The target is a thioredoxin fold domain-containing protein from Microvirga. Its site is made mostly of loops, with an exposed tryptophan, several prolines and a few helical residues at the edges. The binder is a minibinder of 84 residues.

Target sequence: MQRRTFLTLAAGLSGGALLPGRADAGAAEMAFARVTTPNEFDTAVARARDQHKPILVYVTADWCPVCGSVDRQVFSNPIIMIRLYPIALIRADVSMISDGNRALMQRLRVPGPPTMFFMGPKGGGEIPRTRLTGSVNANLFLDTLNLTGF

Starting binder sequence: MLEVLMLINQLKDPEPKAWAMEMNGHAVGDITMAEKFIKKAKEKGGEEAEKELALLKAALQMFLRDYAKFKENVELLLEDEANQ

Computed backbone of the complex, before any changes:
């Protein structure tokens, strides 16, 4: 049972109103290209740049206490989903203790999930001042997205 | 939970340490909340309370597994610092 799925089920039992339907976890979450290694990450970045898209990198894990809240507050928010439409979305899944995940976290200089940052459509690395670590709400994310000009 | 907090306090780099402290607070909150609702469900009794109790115990076990994974990640951050 995923942390997010359980919290929905528990709320349904306590309040009785919400059914545990399998509605998509938001169109934005479905649009993320999942990567688990540096090679997969590099491939996803190259693909996004071939499409001339700016890039959002979102580091997440299924064990992460905060990631469910970030998914709900940010990536299921309709205004944010509209703003993300022209952006290539890369999900770095660091759920496993593996050499690939460790190398990816070290490459991205990530202390742990959740972490996110933006990259430009033409090249270069992380755009300065766009990195967010830990709890992120919709306003903070939108302020950060606005900094990029995307 | 005291063991994990002691590991977090050994971290010297401020960014990993701040991340770990925030995550620990949320994880402990989840565990504490589940334990509180389990206690309340036991006090209610009855068939509906038994169904609620089974779900809450499953949630607690999930939170404990997640917390163990979080602890492993803190240990890896400590190894990274030691290798620098």
């Amino acid at each position: 049972m995923q942390r997010r799925t359980f919290l929905t089920l528990a709320a349904g039992l306590s309040g009785g109103a919400l059914l545990p339907g399998r509605a998509d976890a938001g169109a934005a979450e479905m649009a993320f290209a999942r990567v688990t290694t540096p090679n997969e990450f590099d491939t996803a970045v190259a693909r996004a740049r071939d499409q001339h898209k700016p890039i959002l990198v979102y580091v997440t894990a299924d064990w992460c206490p905060v990631c469910g809240s970030v998914d709900r507050q940010v990536f299921s928010n309709p205004i944010i989903m509209i703003r993300l439409y022209p952006i290539a979305l890369i999900r770095a899944d660091v759920s496993m203790i593996s050499d690939g995940n460790r190398a990816l976290m070290q490459r991205l200089r990530v202390p742990g999930p959740p972490t996110m940052f933006f990259m430009g459509p033409k090249g270069g690395g992380e755009i300065p001042r766009t990195r967010l670590t830990g709890s992120v709400n919709a306003n903070l994310f939108l302020d950060t997205l606005n900094l990029t000009g995307f | 939970m005291l063991e994990v907090l002691m590991l977090i306090n050994q971290l010297k780099d401020p960014e990993p340490k701040a991340w770990a402290m925030e995550m620990n607070g949320h994880a402990v909150g989840d565990i504490t909340m589940a334990e509180k609702f389990i206690k309340k469900a036991k006090e209610k009794g009855g068939e509906e309370a038994e169904k609620e109790l089974a779900l809450l115990k499953a949630a607690l076990q999930m939170f404990l597994r997640d917390y163990a994974k979080f602890k492993e990640n803190v240990e890896l951050l400590l190894e990274d610092e030691a290798n620098q």

In the starting complex, binder helix 2 lies along the target's Pro111 to Pro114 loop and reaches Val66 and Ser135. Binder helix 3 runs from the target's N-terminal segment past Trp63 to Ile97 and Arg102.

All structures and changes in binding reported here are computed, not measured. Each trial makes one swap in the baseline, the best design so far, and is compared with it.

## Trial 1: A27G

The swap A27G, in helix 2, is computed to be strongly unfavorable. Binder Ala27 only grazes target Pro65, yet the glycine variant cannot be placed reliably on the target. So small a contact hardly explains the result, and glycine's flexibility may instead destabilize the helix. Alanine stays.

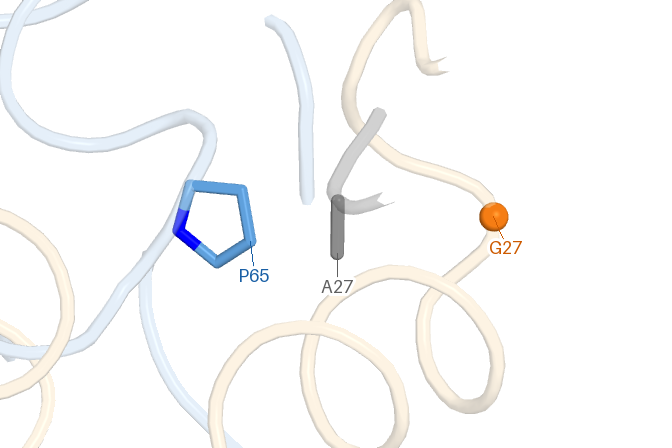
A27G is overlaid on the baseline pose near target Pro65, with the old side chain gray, the new one orange and target residues blue. Each close-up shows one of several predicted models, with close polar atoms joined by dashes; the description keeps to bonds found in a majority of the models.

## Trial 2: L77I

L77I, in helix 3, is computed to be about neutral. Binder Leu77 rests against target Pro111, whereas isoleucine only brushes it, and binder Trp19 loses contact with target Thr133. Either nonpolar shape appears acceptable here, and the baseline keeps leucine.

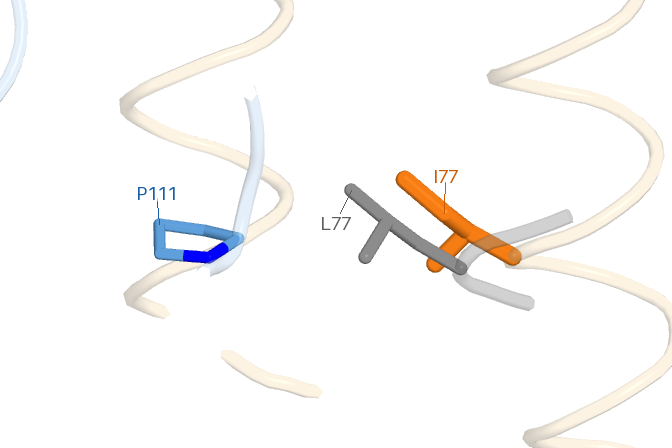
L77I is shown beside target Pro111.

## Trial 3: N73E

The calculation strongly disfavors N73E in helix 3. Binder Asn73 lies against target Trp63, and the variant has no dependable bound arrangement. Glutamate is longer and charged, and may be costly to shield from water beside the indole ring. Asparagine is retained.

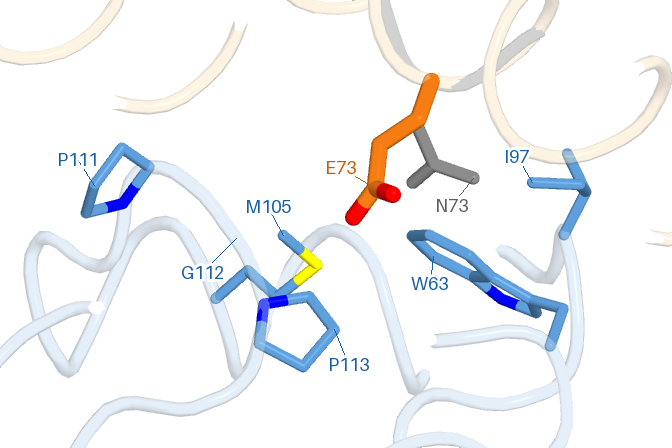
N73E is overlaid on the baseline pose among target Trp63, Ile97, Met105 and Pro111 to Pro113.

## Trial 4: H26F

H26F, in helix 2, is strongly disfavored by the calculation. Binder His26 contacts target Val66. Phenylalanine might seem a natural partner for valine, but the variant's placement is uncertain, so no contacts explain the loss. Histidine remains.

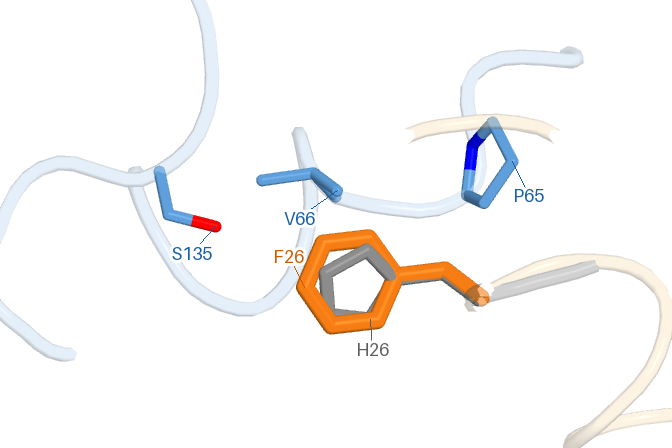
H26F is overlaid on the baseline pose near target Pro65, Val66 and Ser135.

## Trial 5: H26W

At the same position, H26W is neither favored nor disfavored by the calculation. Tryptophan keeps the contact with target Val66, while binder Glu22 loses its hydrogen bond to the side chain of target Ser135. Bulk alone therefore seems not to be phenylalanine's problem. Histidine and tryptophan share a ring NH, which may matter here. The baseline is unchanged.

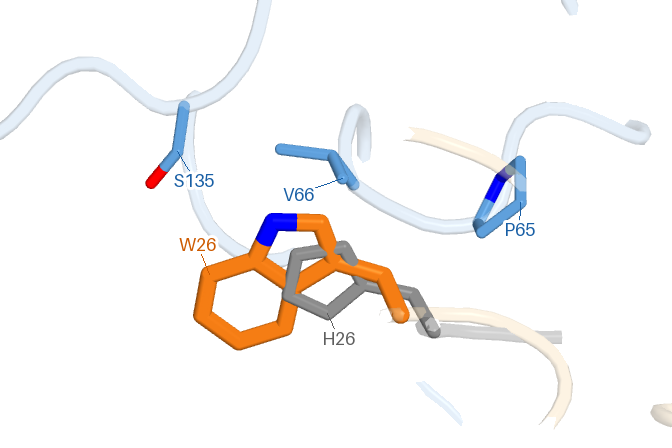
H26W is shown with target Pro65, Val66 and Ser135.

## Trial 6: M23E

M23E, in helix 2, is computed to be highly unfavorable. Binder Met23 fits against target Val66 and Pro114, and no trustworthy complex emerges with glutamate. The likely cause is a carboxylate pressed onto a nonpolar patch that cannot compensate for its charge. The swap is dropped.

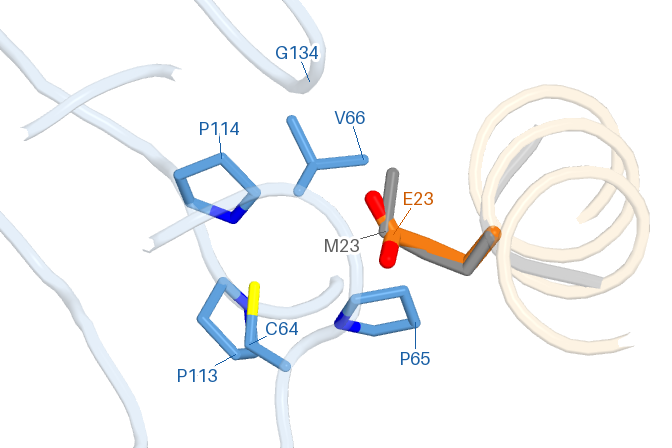
M23E is overlaid on the baseline pose near target Cys64 to Val66, Pro113, Pro114 and Gly134.

## Trial 7: W19Y

The calculation disfavors W19Y, in helix 2, by a wide margin. Binder Trp19 touches target Trp63, Pro111, Gly112, Pro113 and Thr133, and forms a hydrogen bond to the Pro113 backbone. The tyrosine variant has no reliable placement. Its smaller ring probably cannot both fill this space and reproduce the hydrogen bond geometry, and tryptophan stays.

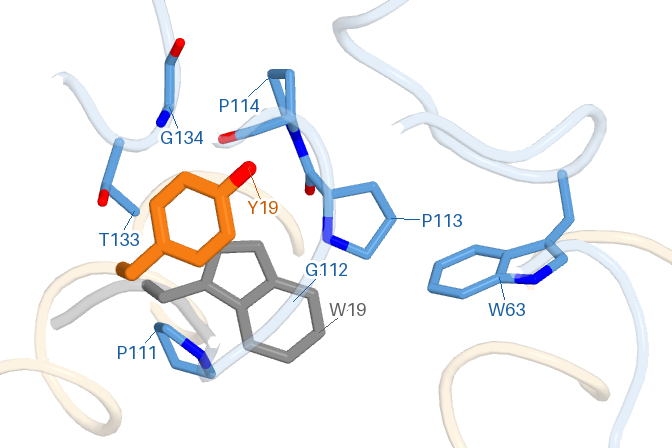
W19Y is overlaid on the baseline pose among target Trp63, Pro111 to Pro114, Thr133 and Gly134.

## Trial 8: E15R

E15R, early in helix 2, is computed to be strongly unfavorable. Binder Glu15 sits against target Pro111, and the arginine variant's position on the target is unresolved. Reversing the charge may cause repulsion from nearby target Arg131, or remove the stabilization an acidic residue lends the start of a helix. Glutamate is kept.

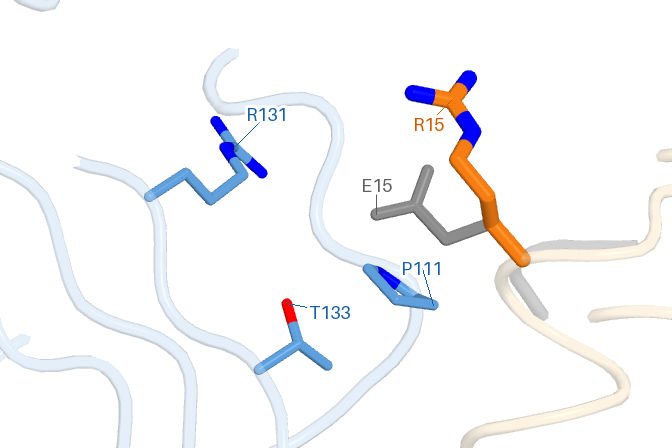
E15R is overlaid on the baseline pose near target Pro111, Arg131 and Thr133.

## Trial 9: D66N

D66N, in helix 3, is favored by the calculation. Binder Asp66 contacts target Trp63 and forms a salt bridge with target Arg3. Asparagine keeps only the Trp63 contact, and the binder shifts. Binder Ala59 and Met62 leave target Phe6, and binder Phe63 leaves target Arg3. In exchange, binder Glu72 meets target Ile97, and binder Asn73 gains a hydrogen bond to the backbone of target Pro111.

A neutral amide may suit the surroundings of the indole better than a carboxylate does, and release from Arg3 may let the helix settle against the loops. The variant becomes the baseline.

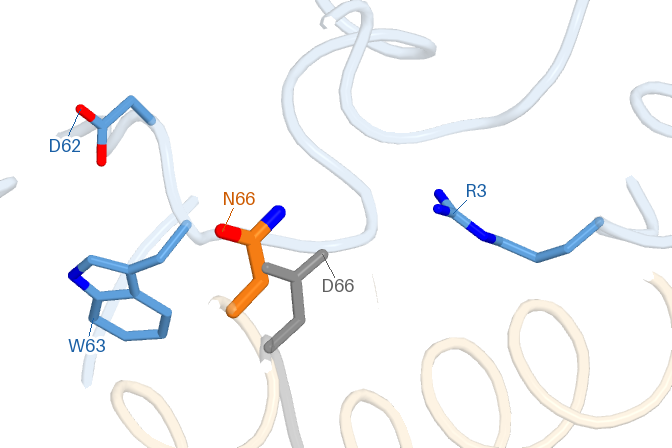
D66N is shown with target Arg3, Asp62 and Trp63.

## Trial 10: K69Q

K69Q, in helix 3, is computed to be very unfavorable. In the new baseline, binder Lys69 lies along target Trp63 and Ile97, but the glutamine variant cannot be positioned with confidence. Lysine's long hydrocarbon stem probably covers these residues better than a shorter amide can, though its charge may also count. Lysine stays.

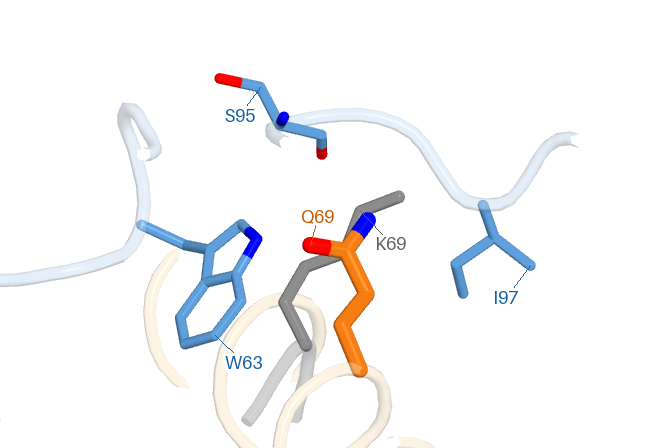
K69Q is shown with target Trp63, Ser95 and Ile97.

## Trial 11: W19D

W19D, in helix 2, is heavily disfavored by the calculation. Binder Trp19 still spans target Trp63, Pro111 to Pro113 and Thr133, now with hydrogen bonds to the backbone of Gly112 and Pro113. Aspartate yields no credible complex, presumably because it leaves a cavity and brings charge close to backbone carbonyls. Together with the tyrosine result, this suggests a specific need for the indole, which is retained.

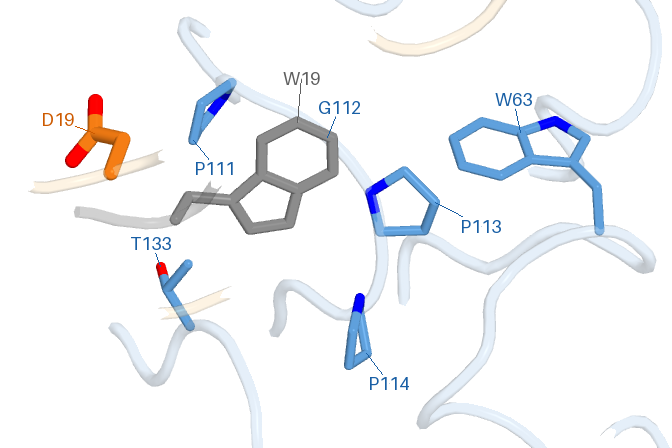
W19D is overlaid on the baseline pose among target Trp63, Pro111 to Pro114 and Thr133.

## Trial 12: L76M

L76M, in helix 3, is computed to be favorable. Binder Leu76 contacts target Ile97 and Arg102. Methionine keeps Arg102 and trades Ile97 for target Met105, while binder Glu72 also loses touch with Ile97. The longer, unbranched side chain may reach the nonpolar surface of this target helix more easily. The swap joins D66N in the baseline.

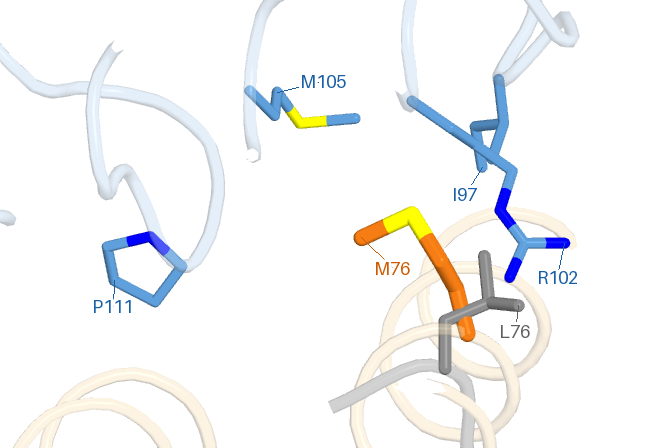
L76M is shown with target Ile97, Arg102, Met105 and Pro111.

## Trial 13: H26N

The calculation disfavors H26N in helix 2. In this baseline, binder His26 both touches target Val66 and forms a hydrogen bond with target Ser135. Asparagine keeps the Val66 contact but lacks the bond, and the binder shifts. Across the variants tried, the position seems to prefer a ring bearing a polar nitrogen over a short amide or a wholly nonpolar ring. Histidine is kept.

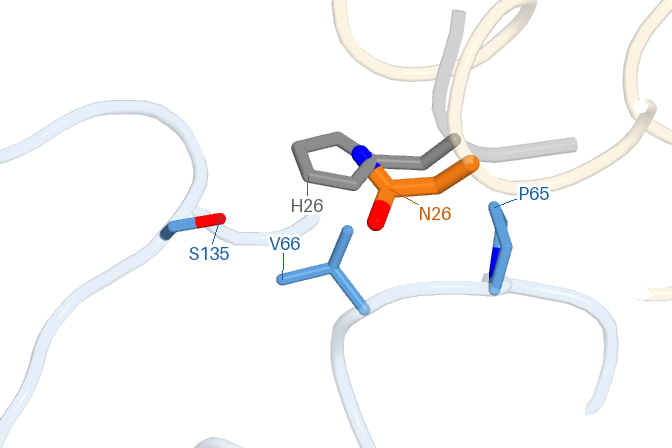
H26N is shown with target Pro65, Val66 and Ser135.

## Trial 14: E52Q

E52Q, in helix 3, makes little computed difference. Binder Glu52 just skims target Leu9, and glutamine has no persistent target contact. The charge appears unimportant at this fringe of the interface, and the swap is not carried forward.

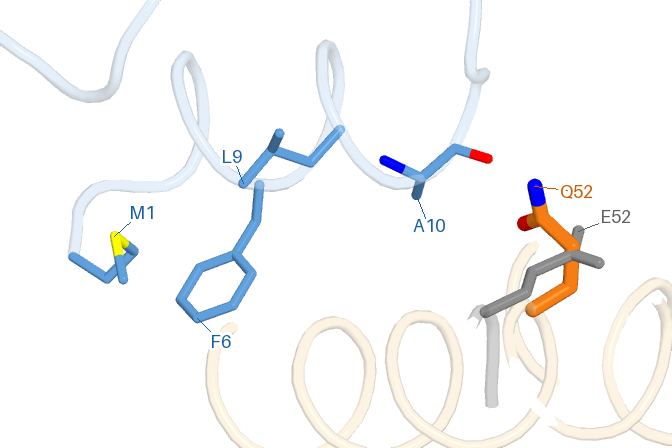
E52Q is shown with target Met1, Phe6, Leu9 and Ala10.

## Trial 15: A59V

A59V, in helix 3, is computed to be roughly neutral. Binder Ala59 touches target Leu18, but valine, though larger, holds no lasting contact. Elsewhere, binder His26 gains contact with target Pro65, and binder Trp19 loses its hydrogen bond to the backbone of target Gly112. These changes may offset one another. Alanine remains.

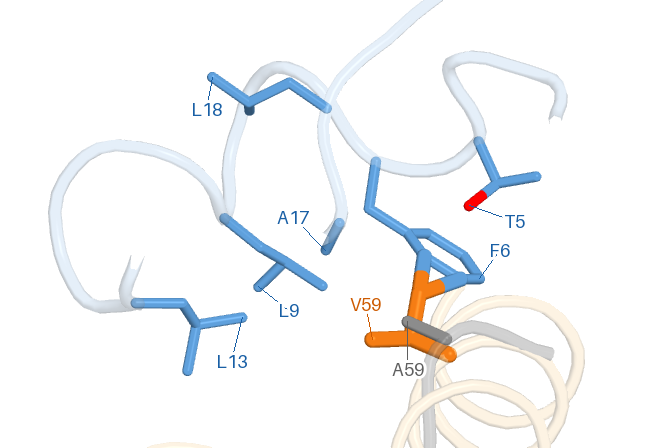
A59V is shown with target Thr5, Phe6, Leu9, Leu13, Ala17 and Leu18.

## Trial 16: G45D

The calculation is essentially indifferent to G45D, in a binder loop. Neither glycine nor aspartate engages the target consistently, so the added charge probably faces solvent. Binder Lys69 picks up a contact with target Ile97 without evident benefit, and the baseline stands.

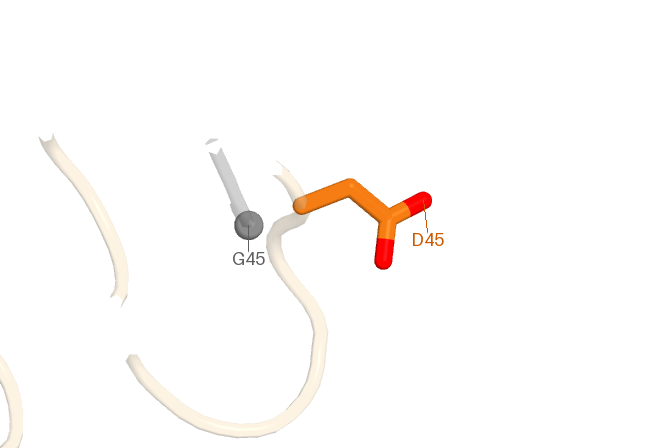
G45D is shown with no target residue close enough to be drawn.

## Trial 17: M23I

M23I, in helix 2, is computed to be about neutral. Binder Met23 contacts target Pro65, Val66 and Pro114. Isoleucine gives up Pro114, while binder His26 gains contact with Pro65. Set beside the glutamate result, this suggests that nonpolar character matters more here than exact shape. Methionine stays.

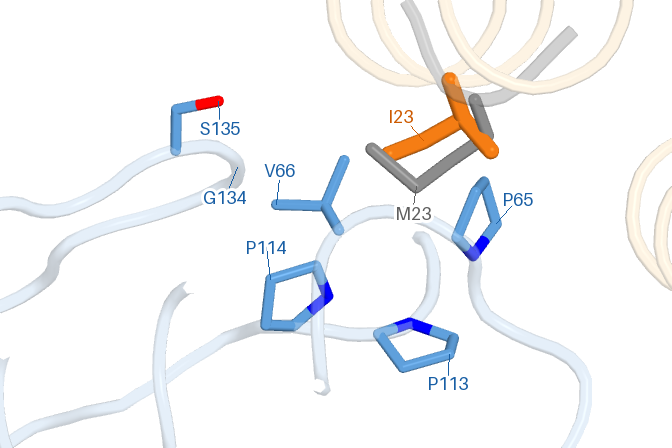
M23I is shown with target Pro65, Val66, Pro113, Pro114, Gly134 and Ser135.

## Trial 18: E48F

E48F, in helix 3, is neither favored nor disfavored by the calculation. The position makes no sustained target contact before or after the swap, although binder Lys69 gains one with target Ile97. The aromatic ring apparently has no surface to cover, and it is not adopted.

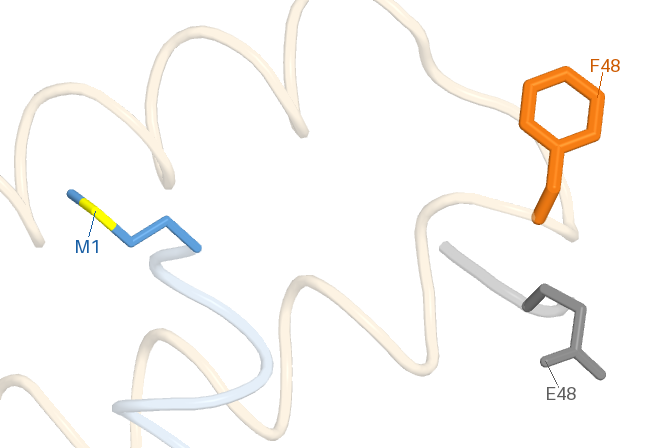
E48F is shown with target Met1.

## The resulting design

The best design carries D66N+L76M. It is strongly favored by the calculation over the start, and its interface is predicted with confidence.

Final binder sequence: MLEVLMLINQLKDPEPKAWAMEMNGHAVGDITMAEKFIKKAKEKGGEEAEKELALLKAALQMFLRNYAKFKENVEMLLEDEANQ

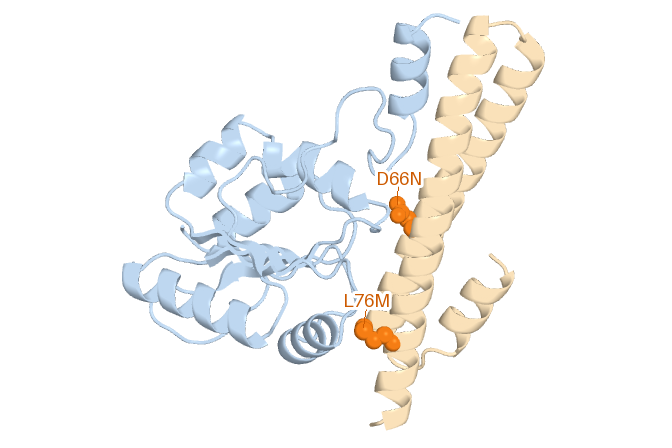
The whole final complex is shown with the target pale blue, the binder pale orange and the side chains of D66N+L76M as orange spheres.

## What the target wants from a binder

On binder helix 2, the predictions favor tryptophan at position 19, set against target Trp63 and hydrogen bonded to the backbone of target Gly112 and Pro113. Binder position 23 suits a nonpolar side chain, methionine or isoleucine, over target Pro65 and Val66. Binder position 26 suits histidine, which reaches target Val66 and Ser135, with tryptophan tolerated in the starting design.

On binder helix 3, the predictions favor Asn66, Lys69 and Asn73 around target Trp63, alongside the untested binder Phe70. A neutral amide at position 66 is preferred even at the cost of a salt bridge. Binder Met76 is favored over leucine beside target Arg102 and Met105, and binder position 77 accepts leucine or isoleucine near target Pro111.

The predictions argue against acidic residues at binder positions 19, 23 and 73, and against arginine at 15, tyrosine at 19, phenylalanine or asparagine at 26, glycine at 27 and glutamine at 69. The swaps tried at the peripheral binder positions 45, 48, 52 and 59 leave predicted binding about the same.